Shaping an antibody against a DUF448 domain-containing protein

A lysine projects from a helix of the target, a DUF448 domain-containing protein from an Actinomycetes bacterium, and meets aromatic rings of the starting antibody Fv. The structures and binding effects described here are inferred by computation, not observed in experiments.

Target sequence: MKAVRTCIGCRSRDERDLLTRVVLAGNTVVVDSSATAPGRGAWVHPTTDCVKNAISRGGLSRSFRRSGPFDSGGLLAHITTEKVEG

Starting antibody: VH: QVQLQQSGPRLVRPSQTLSLTCAISGDSITNTDVFWSWIRQSPSRGLEWLGRTFYFQKWFNDYAVSVKSRITVNPDTSRNQFTLQLNSVTPEDTALYYCARLKLAPSLRLSSYFDYWGQGTLVTVSS VL: QSALTQPASVSGSPGQSITISCTGTSSEIGKGNNVNWYQQHPDKAPKVLLYEVSKRPSGVSSRFSGSKSGNTASLTISGLQAEDQADYHCSSRAIRLSWVFGGGTKLTVL

In silico complex, binder last:
């Protein structure tokens, strides 16, 4: 039976294999690609919607029980798809 | 009030590239609370979401799996507009094309809906 | 890519209530909360009626209500009026997928 976690972006439950674990190092959000880092973790779908919502709508603060600001650049870089030039 | 104004050719030959433009007034293409989308409508397929571009610290794109190999959606910040390019078209790409703004709802559940639409452009793909 | 299932047509008389169904998968409808309804009059772009299953944007009449049960969402139009004659589309976004739409339902007001 696969473990299930709640995405902090959309607040839906899903299999942990379909989610990305993040941890805090100080105020920096660090992607835990192997899901083995010690400490409190949070889980988010690796989609633009869920990551954006987690960052902009308080999902990180609620999950880590800390007020920001957080450095989320690493998480955004993790989900970056092909860049569109403006 | 937000208005989306479409332009572009209405007849495209098979194997060529379909290109449409959506000009935005009353909002900025860099508005971080919205997404700039293309949707088409045909009798055989109904409404079909194609893809989007949006700005959140940098530019992102998401494309429907069915067209991902052929589609590009580009922002143009200097003209406050965005474009659709669909390569290698066939008659099955004949449809009424809309640009639309996807608005994030005031919800923790990632709710959103298309609140402003362009006027529509009927594109015919034919020899 | 799946499509949501709607009846092709429904009809009603002025003043009556009608319901349009929209059925999808568990990820599209059952567990999802991003179910929307759009009204489309002839030769016009769609206009949102409901979002998040049952919520109305500002300016949408309370005659339009929504619900879901299992994998089926429903749009109910009460106090049917001639102006309600239009096509109605449901849409959803599965958590990691693109937007999907129903095939549309033509409402005829008799």
């Amino acid at each position: 039976m696969k473990a299930v976690r709640t995405c902090i972006g959309c607040r839906s439950r899903d299999e942990r294999d379909l989610l990305t674990r993040v941890v805090l190092a100080g105020n920096t959000v660090v992607v835990d690609s192997s899901a083995t880092a010690p400490g409190r973790g949070a889980w988010v779908h690796p989609t633009t919607d869920c990551v954006k919502n987690a960052i902009s709508r308080g999902g990180l603060s609620r999950s880590f029980r800390r007020s920001g600001p957080f450095d989320s650049g690493g998480l955004l870089a993790h989900i970056t798809t092909e860049k569109v030039e403006g | 009030q937000v208005q989306l104004q479409q332009s572009g050719p209405r007849l495209v030959r098979p194997s060529q590239t379909l290109s449409l433009t959506c000009a935005i007034s009353g909002d900025s293409i860099t508005n971080t609370d919205v997404f700039w989308s293309w949707i088409r409508q045909s009798p055989s397929r109904g409404l079909e979401w194609l893809g989007r571009t949006f700005y959140f610290q940098k530019w992102f794109n998401d494309y429907a799996v069915s067209v991902k190999s052929r589609i590009t959606v580009n922002p143009d910040t200097s003209r406050n507009q965005f474009t659709l390019q669909l390569n290698s078209v066939t008659p099955e790409d004949t449809a009424l094309y809309y640009c639309a703004r996807l608005k994030l709802a005031p919800s923790l559940r990632l709710s959103s809906y298309f609140d402003y639409w362009g006027q529509g452009t009927l594109v015919t793909v034919s020899s | 890519q799946s499509a949501l299932t709607q009846p092709a047509s429904v009809s009603g008389s002025p003043g009556q209530s009608i319901t349009i169904s929209c059925t999808g998968t568990s990820s599209e409808i059952g567990k999802g909360n991003n179910v929307n309804w759009y009204q489309q009059h002839p030769d016009k772009a769609p206009k949102v009626l409901l979002y998040e299953v049952s919520k109305r944007p500002s300016g949408v009449s309370s005659r339009f209500s929504g619900s879901k049960s299992g994998n089926t969402a429903s749009l109910t139009i009460s106090g049917l009026q001639a102006e309600d004659q239009a096509d109605y589309h449901c849409s959803s976004r599965a958590i990691r997928l693109s937007w999907v739409f129903g095939g549309g339902t033509k409402l005829t007001v008799l």

Numbering is sequential along each chain, not by an antibody scheme. That lysine is target Lys52. Each variant is made from the incumbent, the best design so far, and compared with it.

What comes of heavy-chain Phe35→Ile and Asn61→Thr with light-chain Arg93→Met and Arg96→Gln? The phenylalanine rests on target Lys52, the asparagine has no steady partner, and the arginines respectively pair with target Asp49 and lean on Thr47. Predicted affinity falls, and the starting design stays. No reliable pose emerges, so the lost ring and salt bridge are only suspects.

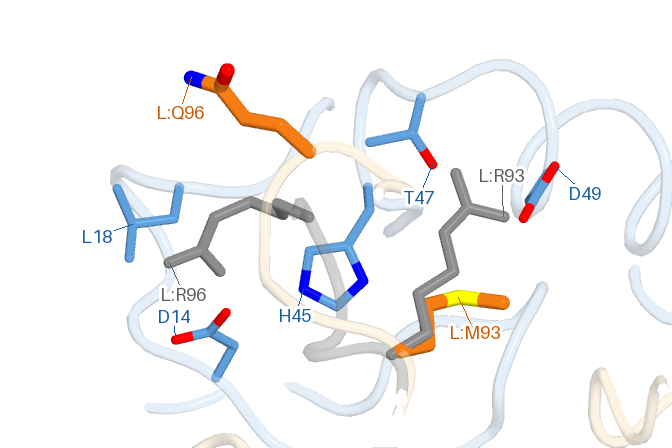
Light-chain Arg96→Gln and Arg93→Met, laid onto the earlier pose, with old side chains gray, new ones orange and target Asp14, His45, Thr47 and Asp49 blue. These views use one predicted model apiece and draw its polar contacts as dashes; the text follows the consensus of the predictions, so the two can differ.

How do heavy-chain Phe35→Tyr and Leu104→Asp fare? The old residues lie against target Lys52 and Arg57, respectively. This variant is superior by the score and becomes the incumbent. Tyrosine keeps the packing on target Lys52 and adds a hydrogen bond, while aspartate forms a salt bridge with it. Satisfying the lysine's charged tip probably helps, though neither mutation is tested alone.

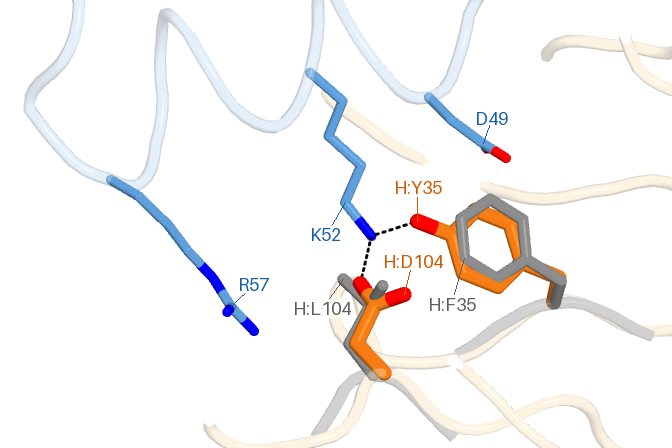
Heavy-chain Phe35→Tyr and Leu104→Asp beside target Asp49, Lys52 and Arg57.

What about heavy-chain Pro106→Lys with light-chain Leu97→Pro? The outgoing proline grazes target Arg57, and the leucine sits on target Thr47. Predicted affinity rises sharply, and both mutations carry forward. The lysine lies against target Arg57, while the new proline only brushes target Thr47, Thr48 and Asp49. Closer packing or a stiffer CDR-L3 may contribute, but the contacts hardly explain so large a gain.

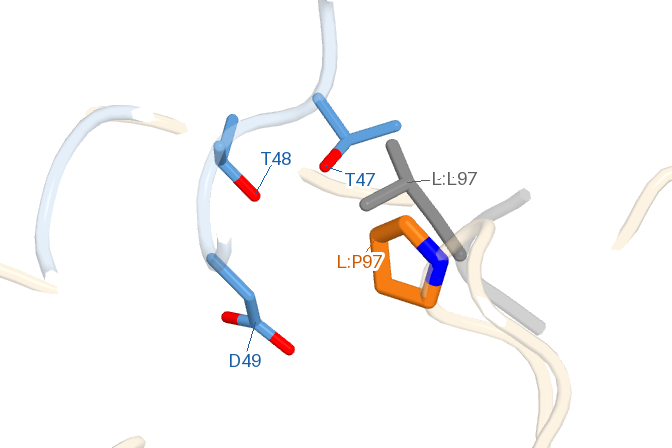
Light-chain Leu97→Pro near target Thr47, Thr48 and Asp49.

What follows from heavy-chain Lys58→Ile and light-chain Pro97→Leu? The lysine hydrogen-bonds to target Thr80, and the proline skims target Thr47 through Asp49. The pair is predicted to diminish binding. Both replacements make only faint contact, and light-chain Ile95 leaves target His45, although light-chain Arg96 gains a salt bridge with target Asp14. A shifted CDR-L3 may be responsible.

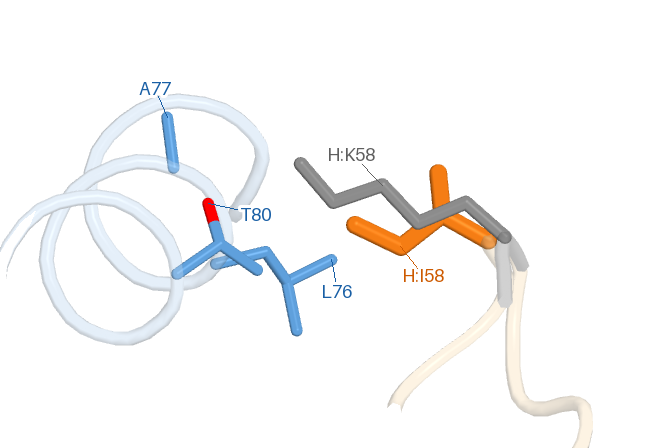
Heavy-chain Lys58→Ile near target Leu76, Ala77 and Thr80.

How do heavy-chain Gln57→Trp and light-chain Pro97→Thr compare? The glutamine rests on target Leu76, and the proline lightly meets target Thr47 through Asp49. The variant is far inferior by the score and has no dependable pose. Crowding by tryptophan or a loosened light-chain loop is conceivable.

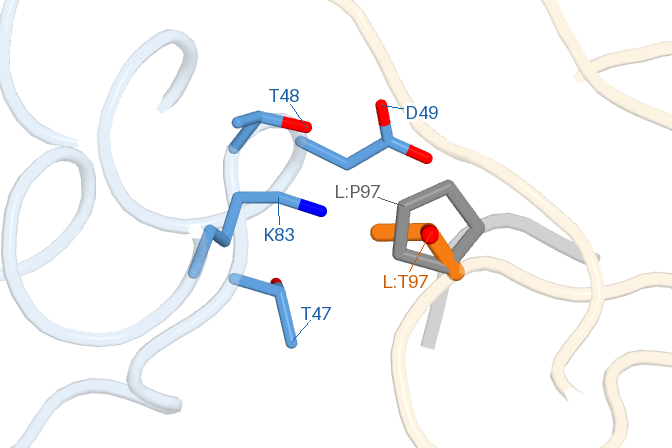
Light-chain Pro97→Thr with target Thr47, Thr48, Asp49 and Lys83.

What if heavy-chain Lys58→Ile accompanies light-chain Ile29→Val? The lysine bonds to target Thr80, while the light-chain isoleucine has no steady contact. Predicted affinity is about unchanged, and the incumbent stays. The new isoleucine grazes target Leu76 and Thr80, and valine finds no partner. The hydrogen bond thus seems dispensable, which points to light-chain Pro97→Leu in the earlier pairing.

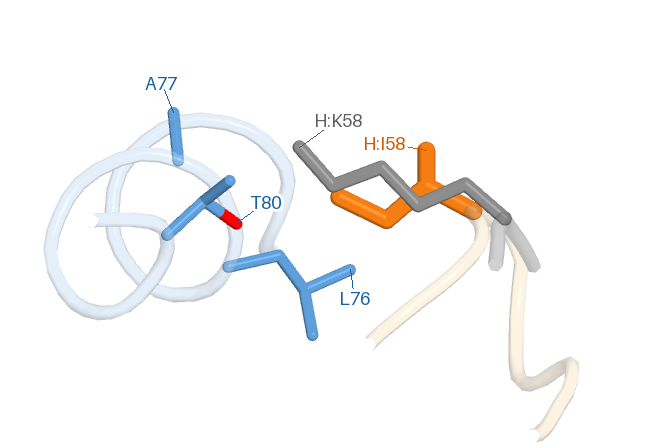
Heavy-chain Lys58→Ile beside target Leu76, Ala77 and Thr80.

What do heavy-chain Ser107→Pro and Leu108→Gly do in CDR-H3? Serine has a backbone hydrogen bond with target Arg57, and leucine leans on target Arg11. The variant is level by the score and is not kept. Proline rests against target Arg57 and glycine makes only glancing contacts. Heavy-chain Asp33 gains a salt bridge with target Arg57, perhaps offsetting the losses.

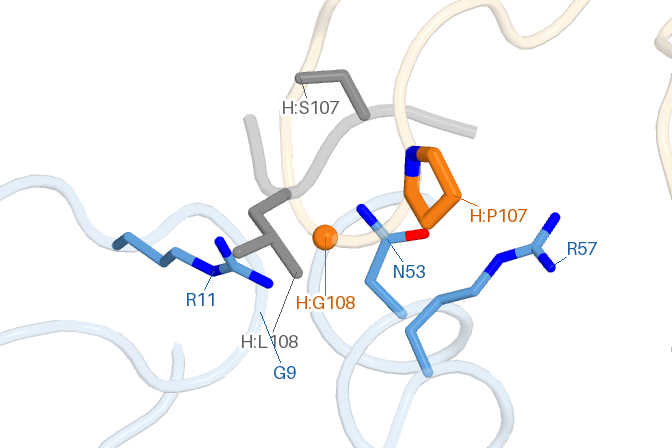
Heavy-chain Leu108→Gly and Ser107→Pro with target Gly9, Arg11, Asn53 and Arg57.

And heavy-chain Lys58→Ile with light-chain Ile95→Arg? The old residues contact target Thr80 and His45, respectively. Predicted affinity falls. The new isoleucine settles on target Leu76, but the arginine finds no lasting partner. Since the heavy-chain mutation is tolerated in another pairing, lost packing on target His45 is the likelier cause.

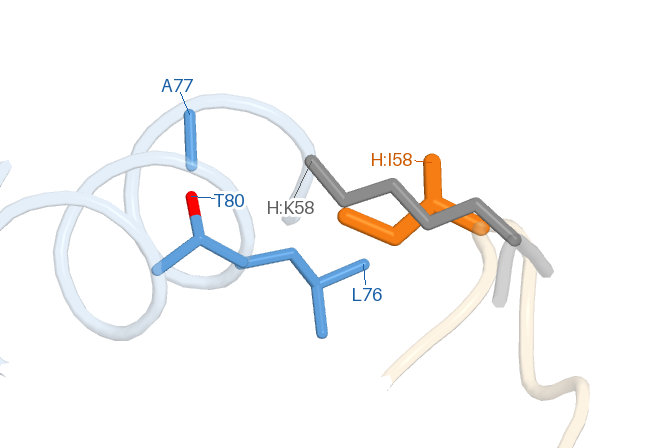
Heavy-chain Lys58→Ile with target Leu76, Ala77 and Thr80.

What results from heavy-chain Phe60→Leu, Lys106→Pro and Leu108→Asp with light-chain Arg93→Asn? The phenylalanine spans target Thr48, Leu76, Ile79 and Thr80, and the others meet target Arg57, Arg11 and Asp49, in that order. The set is predicted to diminish binding. Aspartate forms a salt bridge with target Arg11, but leucine and asparagine scarcely reach their partners and proline loses contact. Those losses seem to outweigh the new charge pair.

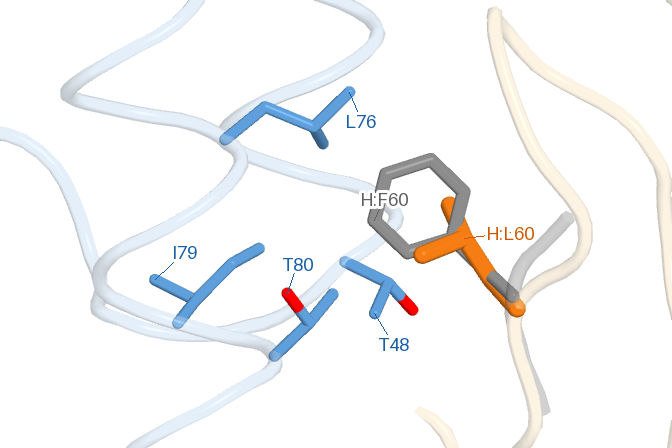
Heavy-chain Phe60→Leu among target Thr48, Leu76, Ile79 and Thr80.

How does CDR-H2 respond to heavy-chain Lys58→Asp and Phe60→Glu? Both old residues touch target Thr80, and the ring also covers target Thr48, Leu76 and Ile79. Predicted affinity falls steeply, with no trustworthy pose. Carboxylates are costly to strip of water, so they probably suit this largely hydrophobic patch poorly.

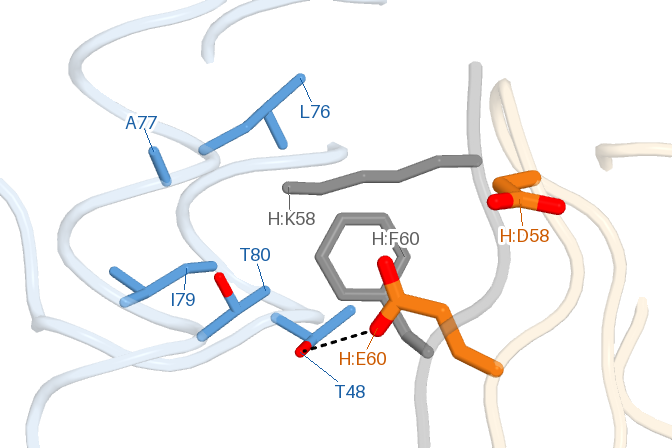
Heavy-chain Phe60→Glu and Lys58→Asp with target Thr48, Leu76, Ile79 and Thr80.

What happens with heavy-chain Asp33→Glu, Leu108→Phe and Leu110→Tyr plus light-chain Ile95→Arg? The aspartate grazes target Lys52, the first leucine meets target Arg11, the second target Cys10, Asp49 and Cys50, and the isoleucine target His45. By the score, this variant is inferior. Glutamate changes little, and both aromatic residues hydrogen-bond to target Arg11. However, tyrosine abandons the leucine's partners and arginine loses target His45, either of which could explain the decline.

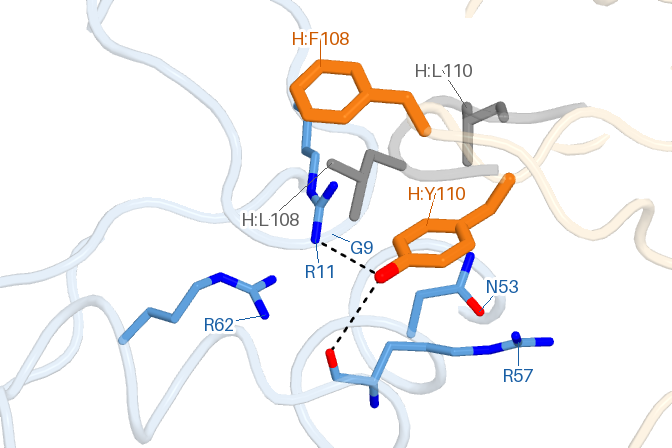
Heavy-chain Leu110→Tyr and Leu108→Phe near target Arg11, Asn53 and Arg57, with the old binder laid onto the new pose.

Where do heavy-chain Thr32→Glu, Lys58→Ile, Leu102→Glu and Leu110→Pro lead? Threonine has a backbone hydrogen bond with target Lys52, and lysine bonds to target Thr80. The first leucine has no steady partner, while the second meets target Cys10, Asp49 and Cys50. The combination is predicted to boost binding and becomes the incumbent.

Heavy-chain Glu32 keeps the backbone bond, and heavy-chain Glu102 remains out of contact. Isoleucine rests on target Leu76, and proline fits against target Cys10, Asp49 and Asn53. Nearby, heavy-chain Leu108 and Arg109 gain hydrogen bonds to target Asn53 and the Cys10 backbone, respectively. Proline may hold CDR-H3 in a useful shape, but no mutation can be credited alone.

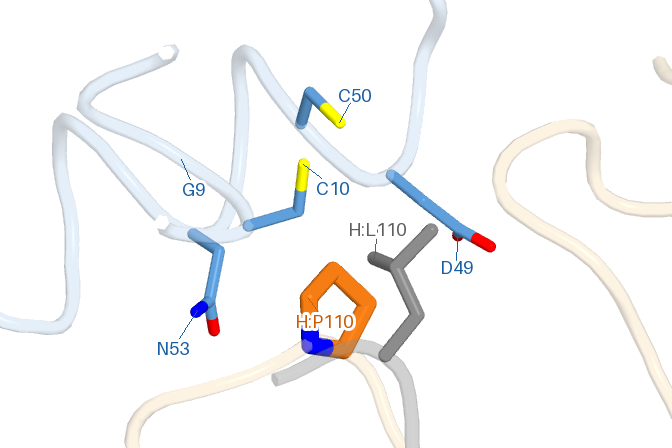
Heavy-chain Leu110→Pro among target Cys10, Asp49, Cys50 and Asn53.

What is the effect of heavy-chain Phe56→Val and light-chain Pro97→Phe? The original ring covers target Lys52, Ile55, Ser56 and Leu76, and the proline now sits against target Asp49. Together they are predicted to diminish binding greatly. Valine retains only target Lys52, and the new phenylalanine meets target Thr47. Valine seems too small to bridge the target's helices, though removing the proline may also matter.

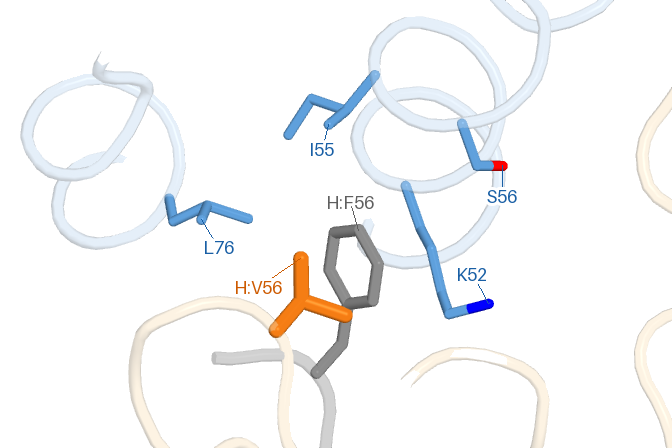
Heavy-chain Phe56→Val beside target Lys52, Ile55, Ser56 and Leu76.

How about heavy-chain Asp104→Ala, Ser107→Arg and Pro110→Ile with light-chain Pro97→Lys? Aspartate pairs with target Lys52, and serine skims target Asn53 and Arg57. Both prolines touch target Asp49, the heavy-chain one also reaching target Cys10 and Asn53. Predicted affinity falls a long way. Arginine makes a backbone bond with target Arg57 and isoleucine still packs, but the new lysine hardly engages. Target Lys52 loses its salt bridge and its bond to heavy-chain Tyr35, and the CDR-H3 bonds to target Asn53 and Cys10 vanish. Dismantling this polar network is a plausible cause.

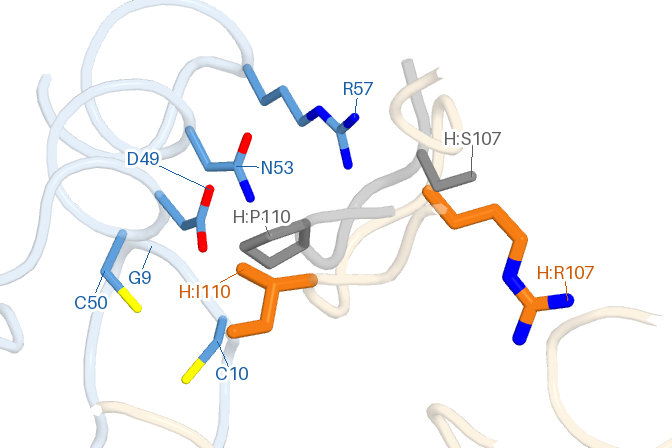
Heavy-chain Pro110→Ile and Ser107→Arg with target Cys10, Asp49, Asn53 and Arg57.

What do heavy-chain Ser107→Thr and light-chain Arg93→Phe bring? Serine brushes target Asn53 and Arg57, and arginine forms a salt bridge with target Asp49. The result is inferior by the score. Threonine gains a backbone bond with target Asn53, while phenylalanine lies against target Asp49. A ring probably serves that carboxylate poorly, even though heavy-chain Tyr35 now offers it a hydrogen bond.

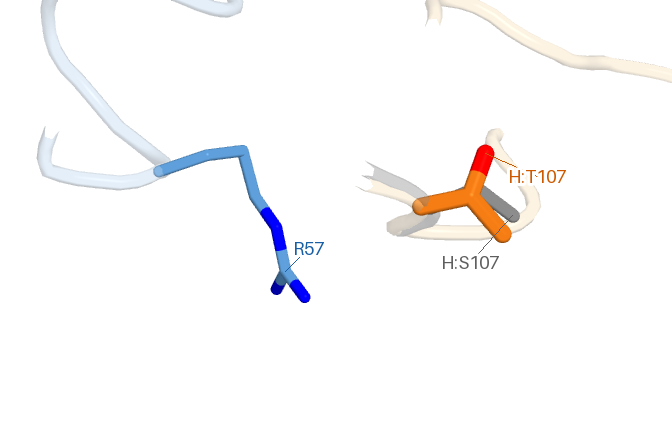
Heavy-chain Ser107→Thr beside target Arg57.

How do light-chain Arg93→His and Pro97→Leu perform? Both old residues engage target Asp49, by salt bridge and packing respectively. Predicted affinity holds roughly steady, and the incumbent remains. Histidine hydrogen-bonds to target Asp49, suggesting that a polar partner can suffice. Leucine makes no steady contact, so any advantage of the proline appears to depend on context.

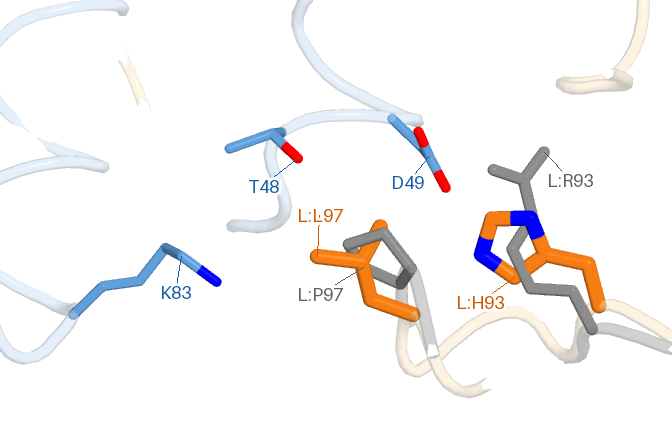
Light-chain Pro97→Leu and Arg93→His near target Thr48, Asp49 and Lys83.

What changes with heavy-chain Phe60→Gly and Asn61→Arg? The ring lies across target Thr48, Leu76, Ile79 and Thr80, while asparagine has no regular partner. These mutations are predicted to diminish binding. Glycine only grazes target Thr80, arginine just reaches target Lys83, and heavy-chain Arg52 loses its hydrogen bond to target Thr48. The ring likely supports neighboring contacts as well as making its own.

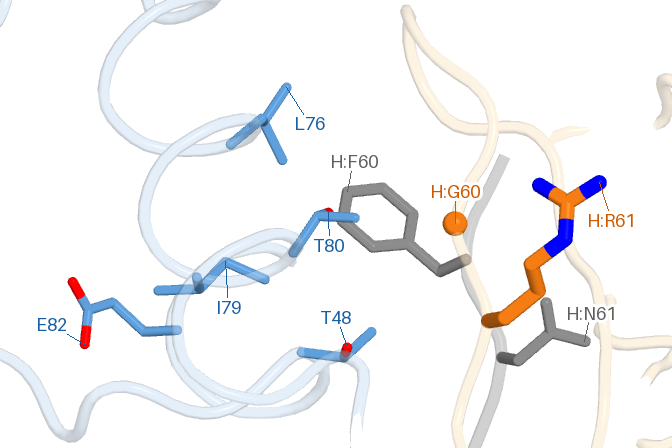
Heavy-chain Phe60→Gly and Asn61→Arg with target Thr48, Leu76, Ile79 and Thr80.

What of heavy-chain Ile58→Met and Lys106→Asp? Isoleucine rests on target Leu76, and lysine lies along target Arg57 with a backbone hydrogen bond. Predicted affinity falls. Methionine reaches target Leu76 and Ala77, and aspartate trades the backbone bond for a salt bridge with target Arg57. These contacts look reasonable and do not clearly explain the decline.

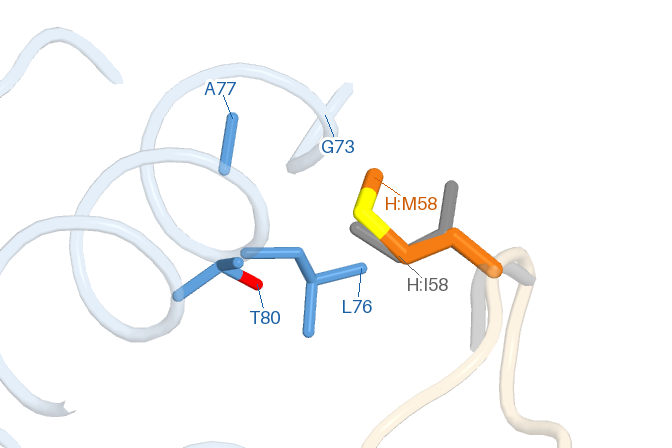
Heavy-chain Ile58→Met near target Gly73, Leu76, Ala77 and Thr80.

Which design leads overall? It carries heavy-chain Thr32→Glu, Phe35→Tyr, Lys58→Ile, Leu102→Glu, Leu104→Asp, Pro106→Lys and Leu110→Pro, with light-chain Leu97→Pro. It is far superior to the start by the score, and its interface is predicted with confidence.

Final antibody: VH: QVQLQQSGPRLVRPSQTLSLTCAISGDSITNEDVYWSWIRQSPSRGLEWLGRTFYFQIWFNDYAVSVKSRITVNPDTSRNQFTLQLNSVTPEDTALYYCAREKDAKSLRPSSYFDYWGQGTLVTVSS VL: QSALTQPASVSGSPGQSITISCTGTSSEIGKGNNVNWYQQHPDKAPKVLLYEVSKRPSGVSSRFSGSKSGNTASLTISGLQAEDQADYHCSSRAIRPSWVFGGGTKLTVL

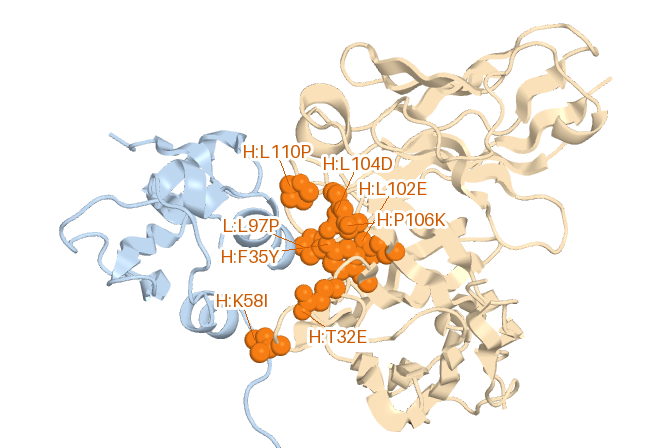
The whole final complex, with the target pale blue, the binder pale orange and side chains that differ from the start as orange spheres.

What does this target want from a binder? The predictions favor aromatic rings at heavy-chain Phe56 and Phe60, covering the helical surface around target Ile55, Leu76 and Ile79. They also favor polar partners for the site's charges: heavy-chain Tyr35 and Asp104 for target Lys52, and heavy-chain Arg52 and light-chain Arg93 for target Asp49, with histidine a possible substitute on the light chain. Light-chain Ile95 supplies nonpolar packing against target His45, and heavy-chain Lys106 lies along target Arg57. Compact, rigid residues appear useful at heavy-chain Pro110 and light-chain Pro97, though every such preference is inferred from mutations made in groups.

The predictions disfavor shrinking the CDR-H2 rings, placing acids on their hydrophobic patch, replacing light-chain Ile95 with arginine, and taking polar partners away from target Lys52 or Asp49. An added salt bridge is no assurance of higher predicted affinity when packing or hydrogen bonds are given up alongside it.